Interviewer: What surface of the target does this binder cover?

Designer: A largely helical face of a transglutaminase family protein from Pseudomonas aeruginosa, with leucines and alanines bordered by loops and charged residues. All structures and outcomes here are computed, and none has been measured.

Interviewer: The target sequence is: MDPRQACLDCLAQEPPALFEAALWIAAEHLPAYSPAHTLRELDELVRQIGASLDDRASASERAQGLLRRMSEQGFCEDDDFPLQPRSALLPLVLQRRQGQPLSLALVAMRVARPVHTSPFIHYS

The starting design, a 72-residue minibinder, is: SWLFLLEAYFGDDPEEVEKFVLYHYVAELKRLREEREEDDDDDDDDDDEELDEIIEILEEQLPDVDFSPFLA

This is the structural model for those sequences.
């Protein structure tokens, strides 16, 4: 699989697969890396955190809850200076449980992604 | 800082916030790569063309709402 083409394919989807596109970007910088590995790790996080999120709460309450759950799993901001690739390449951010705010936000949003990846909830 | 991005995600259009965040994420990756490759001849590096192409695609999709305050 050509990582560049795979990334562009993700961006061309409806809706675009934004997180997966970022994994393919990382694949060009990490020899022998496959996004499938990272997606499996994410499945575990989604099970641990996603079930505890209350989608009836306010936006602020949901954001604080998600951040708290991620922090309980060890995620925190990386304070490296100057900024290092390990704080920005999502597979490394997931492995280290540390990264820059943009990287952490991408992971958290993927973890909080609603059950649309499980389409049988609302389609009756 | 990332709390504010998450508040935007839940309080606005999730896909639009993700596009905004991904755009700035890729721009930051390009900046980091440029800093690390100052010693090399960049004219022959195809990676610059990839990130530029991705950035152009995301710029066309950027939301009308300015989420930049959430980056600070």
């Amino acid at each position: 699989m050509d990582p560049r083409q795979a990334c562009l394919d993700c961006l061309a989807q409806e809706p675009p697969a934004l997180f997966e596109a970022a994994l393919w970007i990382a694949a060009e910088h990490l020899p022998a890396y496959s996004p499938a590995h990272t997606l499996r790790e994410l499945d575990e996080l989604v099970r641990q955190i996603g079930a505890s999120l209350d989608d009836r709460a306010s936006a602020s309450e949901r954001a604080q809850g998600l951040l708290r759950r991620m922090s309980e799993q060890g995620f925190c901001e990386d304070d490296d200076f100057p900024l290092q690739p390990r704080s920005a390449l999502l597979p490394l951010v997931l492995q280290r449980r540390q990264g820059q705010p943009l990287s952490l936000a991408l992971v958290a949003m993927r973890v909080a992604r609603p059950v649309h990846t499980s389409p049988f909830i609302h389609y009756s | 800082s990332w709390l504010f991005l998450l508040e935007a995600y839940f309080g606005d259009d999730p896909e639009e916030v993700e596009k905004f965040v991904l755009y700035h994420y890729v721009a930051e990756l390009k900046r980091l790569r440029e800093e690390r490759e100052e010693d090399d001849d960049d004219d022959d590096d195809d990676d610059d063309e990839e990130l530029d192409e991705i950035i152009e695609i995301l710029e066309e999709q950027l939301p009308d709402v300015d989420f930049s305050p959430f980056l600070a």

Take L5K/V17L. Binder L5 rests on target A105, and V17 grazes target M109. How would you characterise the outcome?

Designer: Predicted binding is greatly impaired. L17 settles against M109, but K5 finds no steady partner, and binder W2 loses target M70. A charge probably suits this nonpolar patch poorly, though neither mutation is isolated.

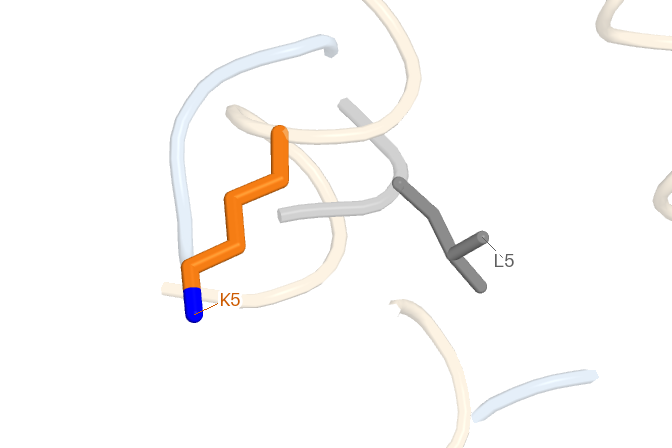
L5K with the old binder overlaid on the new pose, old side chain gray and new orange; target residues, blue in close-ups, are too distant to appear. In every panel, a dashed line is a polar contact in that particular model; some don't hold up in repeat predictions, and the text doesn't count them.

Interviewer: In S1P/R36Y, S1 skims target E77 and P101, and R36 skims target P85. How does recognition change?

Designer: It worsens in the model. The new proline lies against P101 and the tyrosine against P85, so the added contacts don't explain the decline.

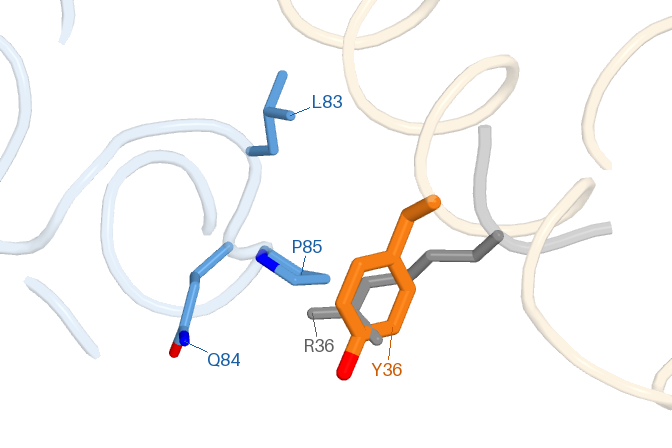
R36Y beside target L83, Q84 and P85.

Interviewer: Should E28Q/R36Q/L71F go into affinity maturation? Binder E28 brushes target L83 and Q100, R36 brushes target P85, and L71 target L102.

Designer: It's optional; predicted binding seems unaffected. Q28 meets L83 and L102, F71 also reaches L102, and Q36 stays marginal. These contacts may be too peripheral to matter.

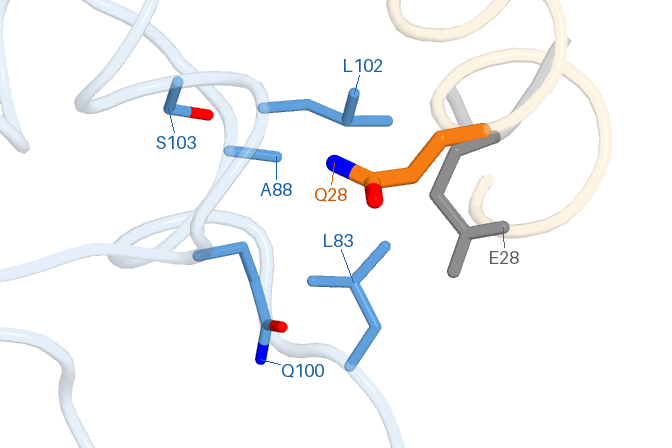
E28Q with target L83, Q100 and L102.

Interviewer: Next, E18H/Y25K/D46N. Binder E18 touches target M109, and D46 grazes target R4. Y25 lies against target A88, L90 and L106, hydrogen-bonding to the A88 backbone. True or false: affinity would rise.

Designer: False; predicted affinity falls sharply. H18 adds target L18, and N46 has no steady contact. K25 keeps the hydrogen bond but loses the ring's packing. I suspect that nonpolar contact matters most, though the mutations come together.

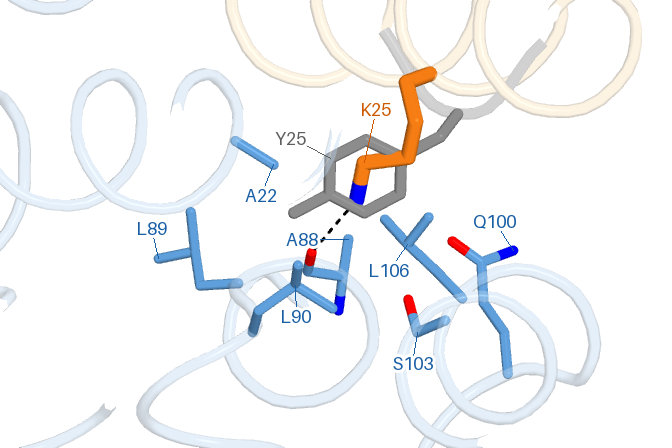
Y25K among target A88, L90 and L106.

Interviewer: In E15M/E18V, E15 skims target P15, P16 and L18, while E18 touches target M109. Which binds more tightly, this variant or the running best?

Designer: Neither; they look equivalent in the model. M15 rests on target P15 and L18, and V18 on target L18 and M109. Extra hydrophobic contact at this edge apparently earns little.

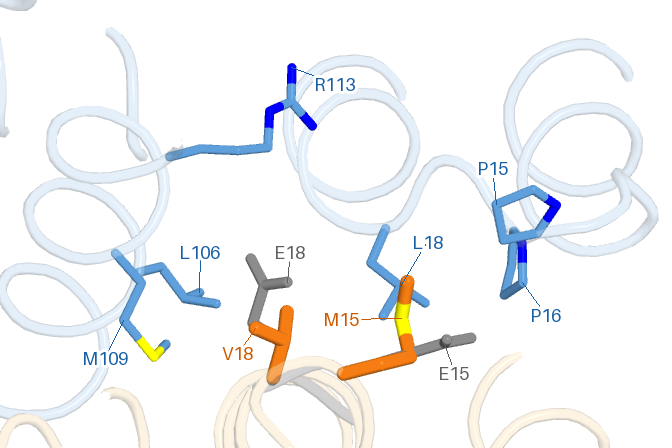
E15M/E18V near target P15, L18 and M109.

Interviewer: Binder L6 nestles against target A63, L66 and A108, and Y9 against target M109. Does L6F/Y9D gain affinity?

Designer: No, it greatly reduces predicted affinity. The first helix is displaced: F6 only grazes target I121, D9 has no steady partner, and binder W2 loses target A105 and A108. Putting a carboxylate beside methionine is a plausible cause, but the phenylalanine could contribute.

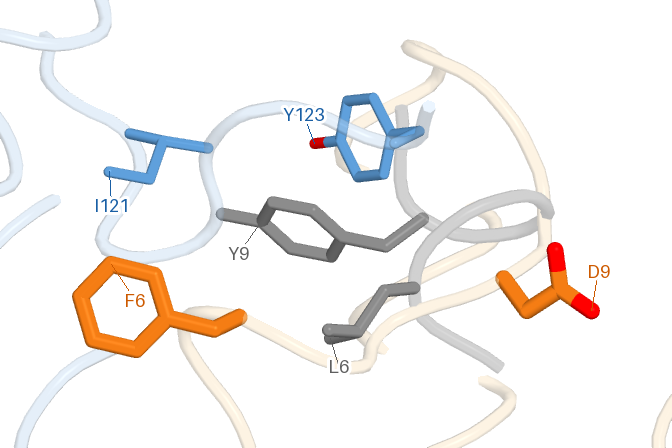
L6F/Y9D with target I121 and Y123, the old binder overlaid on the new pose.

Interviewer: Now E7K/R31A/E50R. Binder E7 hydrogen-bonds to target S60 and touches A63, R31 has no steady partner, and E50 lies on target R4, near the like charge of target E28. What's the outcome?

Designer: Predicted binding is essentially unchanged. K7 touches S60 and A63 without the hydrogen bond, and A31 stays unengaged. R50 forms a salt bridge with target E28 but remains beside the positive R4, perhaps exchanging one repulsion for another.

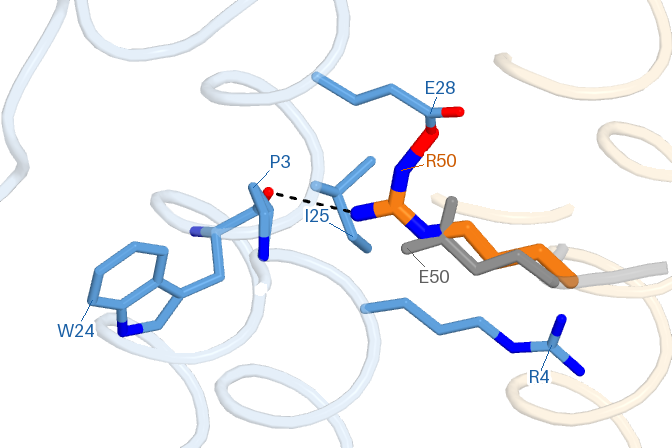
E50R near target R4 and E28.

Interviewer: In L29Y/L32I/Q61K, L29 brushes target I25, A88 and L89, L32 rests on target L83, and Q61 skims target L11 and P16. What happens to recognition?

Designer: The model says it improves, making this the running best. Y29 packs against target I25, H29, A88 and L89 and hydrogen-bonds to H29. I32 spans target L83, Q84 and P85, and K61 hydrogen-bonds to the target L11 backbone. Loose contacts seem to become a closer fit, though the credit can't be divided.

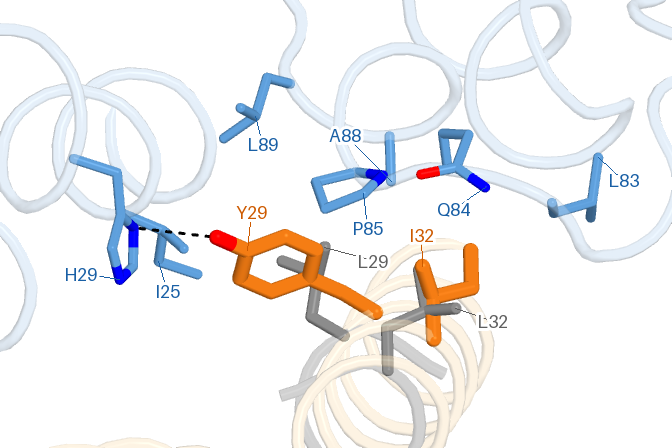
L29Y/L32I with target I25, H29, L83, P85 and L89.

Interviewer: Should L6Y/E7Q/I54V go forward? Here L6 contacts target A63, L66 and A108, E7 touches target A63, and I54 target C7 and I25.

Designer: It's optional, as modelled binding holds level. Y6 adds target L67, A105 and M109, while binder W2 loses L67, M70 and E77. Q7 meets target A59 and S60, and V54 shifts to target L11. Gains may offset losses. A ring can evidently fit at position 6, so bulk alone is a poor explanation for L6F/Y9D.

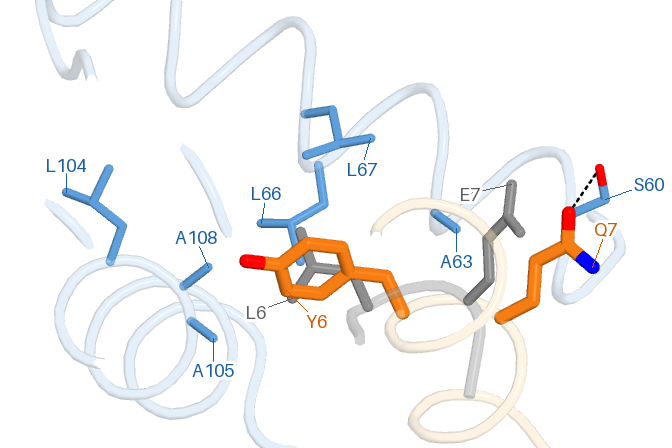
L6Y/E7Q near target S60, A63, L66 and L67.

Interviewer: L6M/Y29K replaces that same leucine, plus the tyrosine touching target I25, H29, A88 and L89. True or false: this boosts affinity.

Designer: False; computed affinity drops steeply. M6 stays in the nonpolar patch, trading target L66 for L67 and M109. K29 keeps only target I25 and loses the hydrogen bond to H29, making the missing tyrosine the likelier cause.

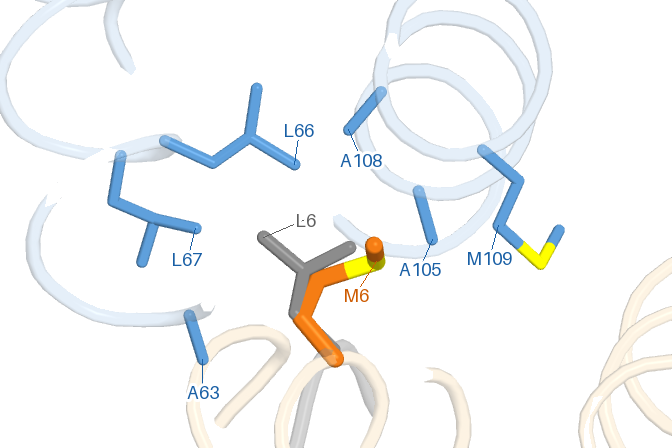
L6M among target A63, L67, A108 and M109.

Interviewer: In L22Y/E53Y, L22 touches target L18, while E53 forms a salt bridge with target R4 and touches L8. Is the variant or the running best tighter?

Designer: The running best, by prediction. Y22 adds target L11, A22 and L106, but binder Y25 loses target L102. Y53 keeps L8 without the salt bridge, which binder E50 takes up. Crowding around position 22 is possible, but the contacts don't settle it.

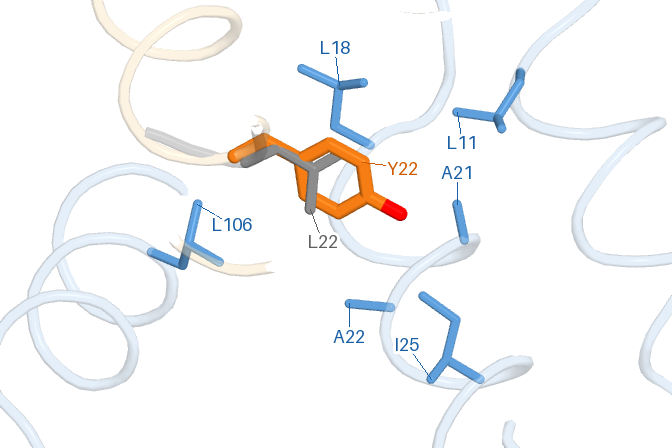
L22Y among target L11, L18, A22 and L106.

Interviewer: Is L3K/E28Q/R36Y a gain in affinity? Binder L3 lies on target A63, Q64 and L67, E28 on target L102, and R36 on target P85.

Designer: No, predicted affinity is unchanged. K3 keeps Q64 and L67, probably through its long aliphatic stem. Q28 adds a hydrogen bond to target Q100, and Y36 adds target Q84. R36Y seems tolerable here, which casts some suspicion on S1P earlier.

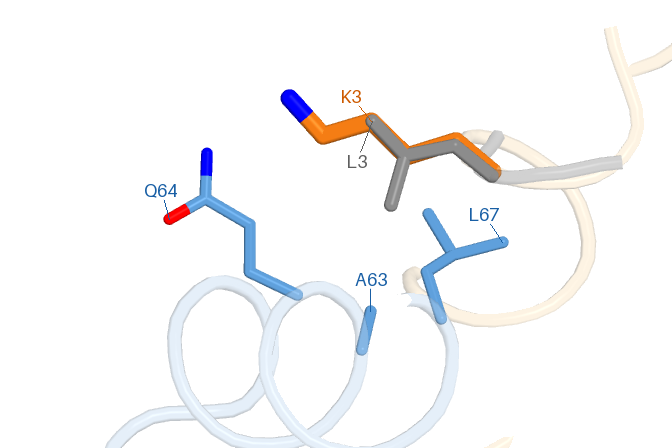
L3K beside target A63, Q64 and L67.

Interviewer: L3I/E28H also replaces the leucine on target A63, Q64 and L67 and the glutamate on target L102. How would you describe binding?

Designer: Impaired, in the prediction. I3 keeps the same partners, and H28 leaves L102 to hydrogen-bond with target Q100. Binder L5 and Y25 lose target A105 and L102, respectively. Isoleucine's branching near the backbone may suit the helix less well, but histidine could be responsible.

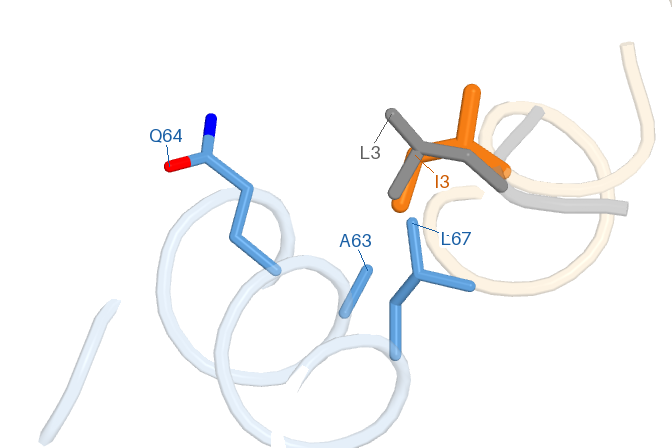
L3I with target A63, Q64 and L67.

Interviewer: In K19I/E50F, K19 rests on target L18, and E50 touches target R4 and the like-charged target E28. How does recognition respond?

Designer: Predicted recognition improves, and this becomes the running best. I19 keeps target L18, while F50 lies across target R4, C7 and L8. Binder D46 and D47 now form salt bridges with R4 as E53 gives its own up. Better nonpolar coverage and less repulsion probably help, though neither mutation is isolated.

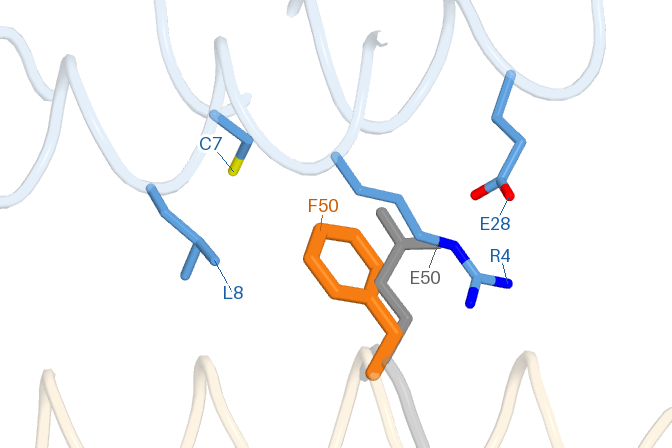
E50F with target R4, C7, L8 and E28.

Interviewer: Does L3I/I19E belong in affinity maturation? L3 contacts target A63, Q64 and L67, and I19 target L18.

Designer: No; it's expected to undermine binding. Both replacements keep those partners, but binder L5 again loses target A105, and K61 loses its hydrogen bond. Glutamate may sit poorly against leucine. L3I now features in two weaker variants, which is suggestive without proving it harmful.

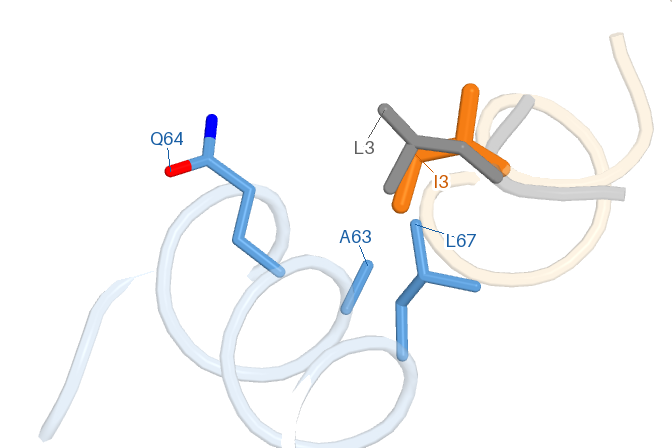
L3I against target A63, Q64 and L67.

Interviewer: For E18A/E28Q, binder E18 touches target M109 and forms a salt bridge with R113, while E28 skims target L83, Q100 and L102. True or false: affinity increases.

Designer: False; modelled affinity goes down. A18 keeps M109 without the salt bridge, and Q28 settles on L83 and L102. The lost bridge may matter, although valine at 18 is tolerated in the starting design, which lacks that bridge.

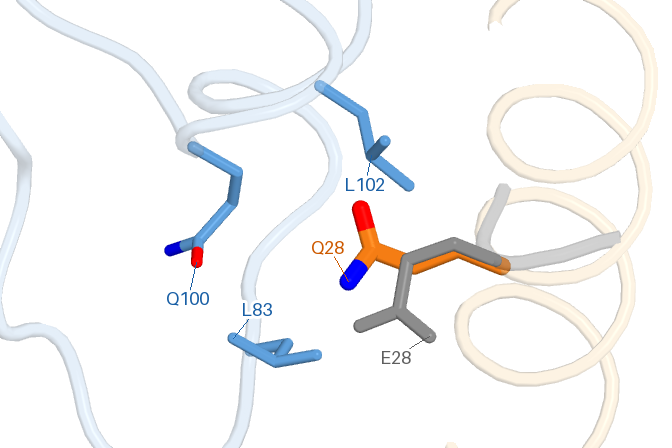
E28Q near target L83, Q100 and L102.

Interviewer: In E35R/R36E, E35 grazes target P82 and R36 rests on target P85. Which is tighter, variant or running best?

Designer: Neither; the predictions are comparable. R35 lies against P82 and E36 against P85. Those prolines offer no charge to pair with, which may explain the indifference.

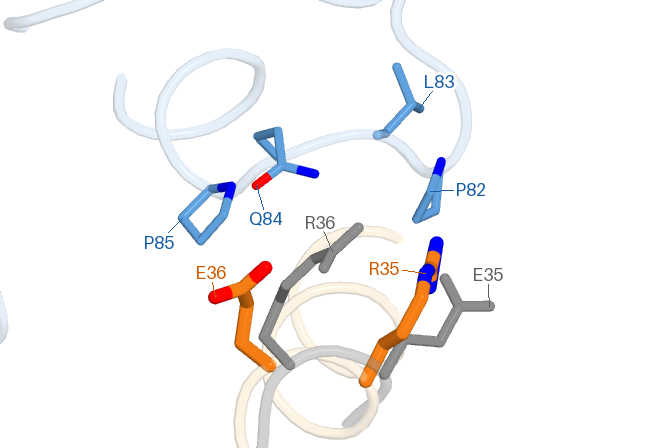
E35R/R36E along target P82, L83, Q84 and P85.

Interviewer: Does L22R/E28R/I32T gain affinity? L22 contacts target L18 and L106, E28 brushes target L83, Q100 and L102, and I32 covers target L83, Q84 and P85.

Designer: No, predicted affinity is much lower. R22 touches only target L102, R28 and T32 have no steady contacts, and binder E18 loses its salt bridge. Replacing hydrophobic side chains with charged or polar ones probably unseats the second helix.

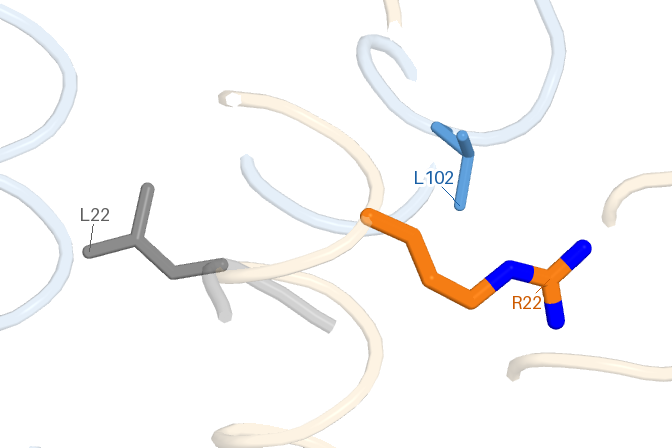
L22R with target L102, the old binder overlaid on the new pose.

Interviewer: In H24A/E28Q, H24 lies on target L102, and E28 skims target L83, Q100 and L102. What's the binding outcome?

Designer: Binding is predicted to weaken. A24 still touches L102, Q28 meets Q100 and L102, and binder I32 loses target Q84. Alanine presumably covers less of the leucine. However, E28Q appears in both level and weaker variants, so its share is uncertain.

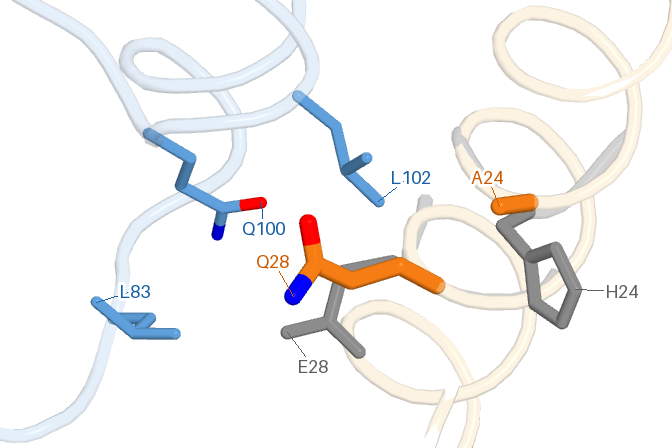
H24A/E28Q beside target L83, Q100 and L102.

Interviewer: Which design is best overall?

Designer: The one carrying L29Y/L32I/Q61K and K19I/E50F. Its modelled interface is confident, and its predicted binding is far better than the start's.

Its sequence is: SWLFLLEAYFGDDPEEVEIFVLYHYVAEYKRIREEREEDDDDDDDDDDEFLDEIIEILEEKLPDVDFSPFLA

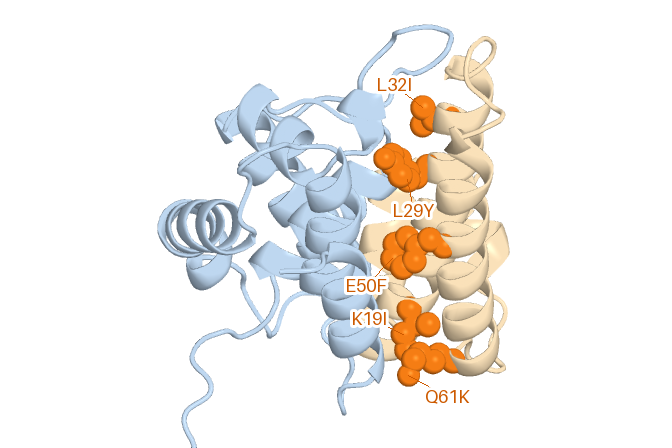
The final complex, with the target pale blue, the binder pale orange and side chains changed from the start as orange spheres.

Interviewer: So what does this target want from a binder?

Designer: The predictions favor broad nonpolar coverage. On the first helix, W2, L3, L5, L6, Y9 and F10 cover the patch around target A63, L66, L67, A105 and M109. On the second, they favor hydrophobic residues at 19, 21 and 22 against target L18 and L106, histidine at 24 over target L102, and isoleucine at 32 on the target loop around Q84. Tyrosines at 25 and 29 combine packing with hydrogen bonds to target A88 and H29.

On the third helix, they favor phenylalanine at 50 and isoleucines at 54 and 57 along target C7, L8 and L11, with lysine at 61 reaching the L11 backbone. Acids at binder 18, 46 and 47 complement target R113 and R4, while positions 7, 35 and 36 look permissive.

Since the mutations come in groups, the cautions are inferences: avoid charges at binder 5, 9, 22, 25 and 29, be wary of isoleucine at 3 and alanine at 18 or 24, and don't assume that extra contacts bring tighter predicted binding.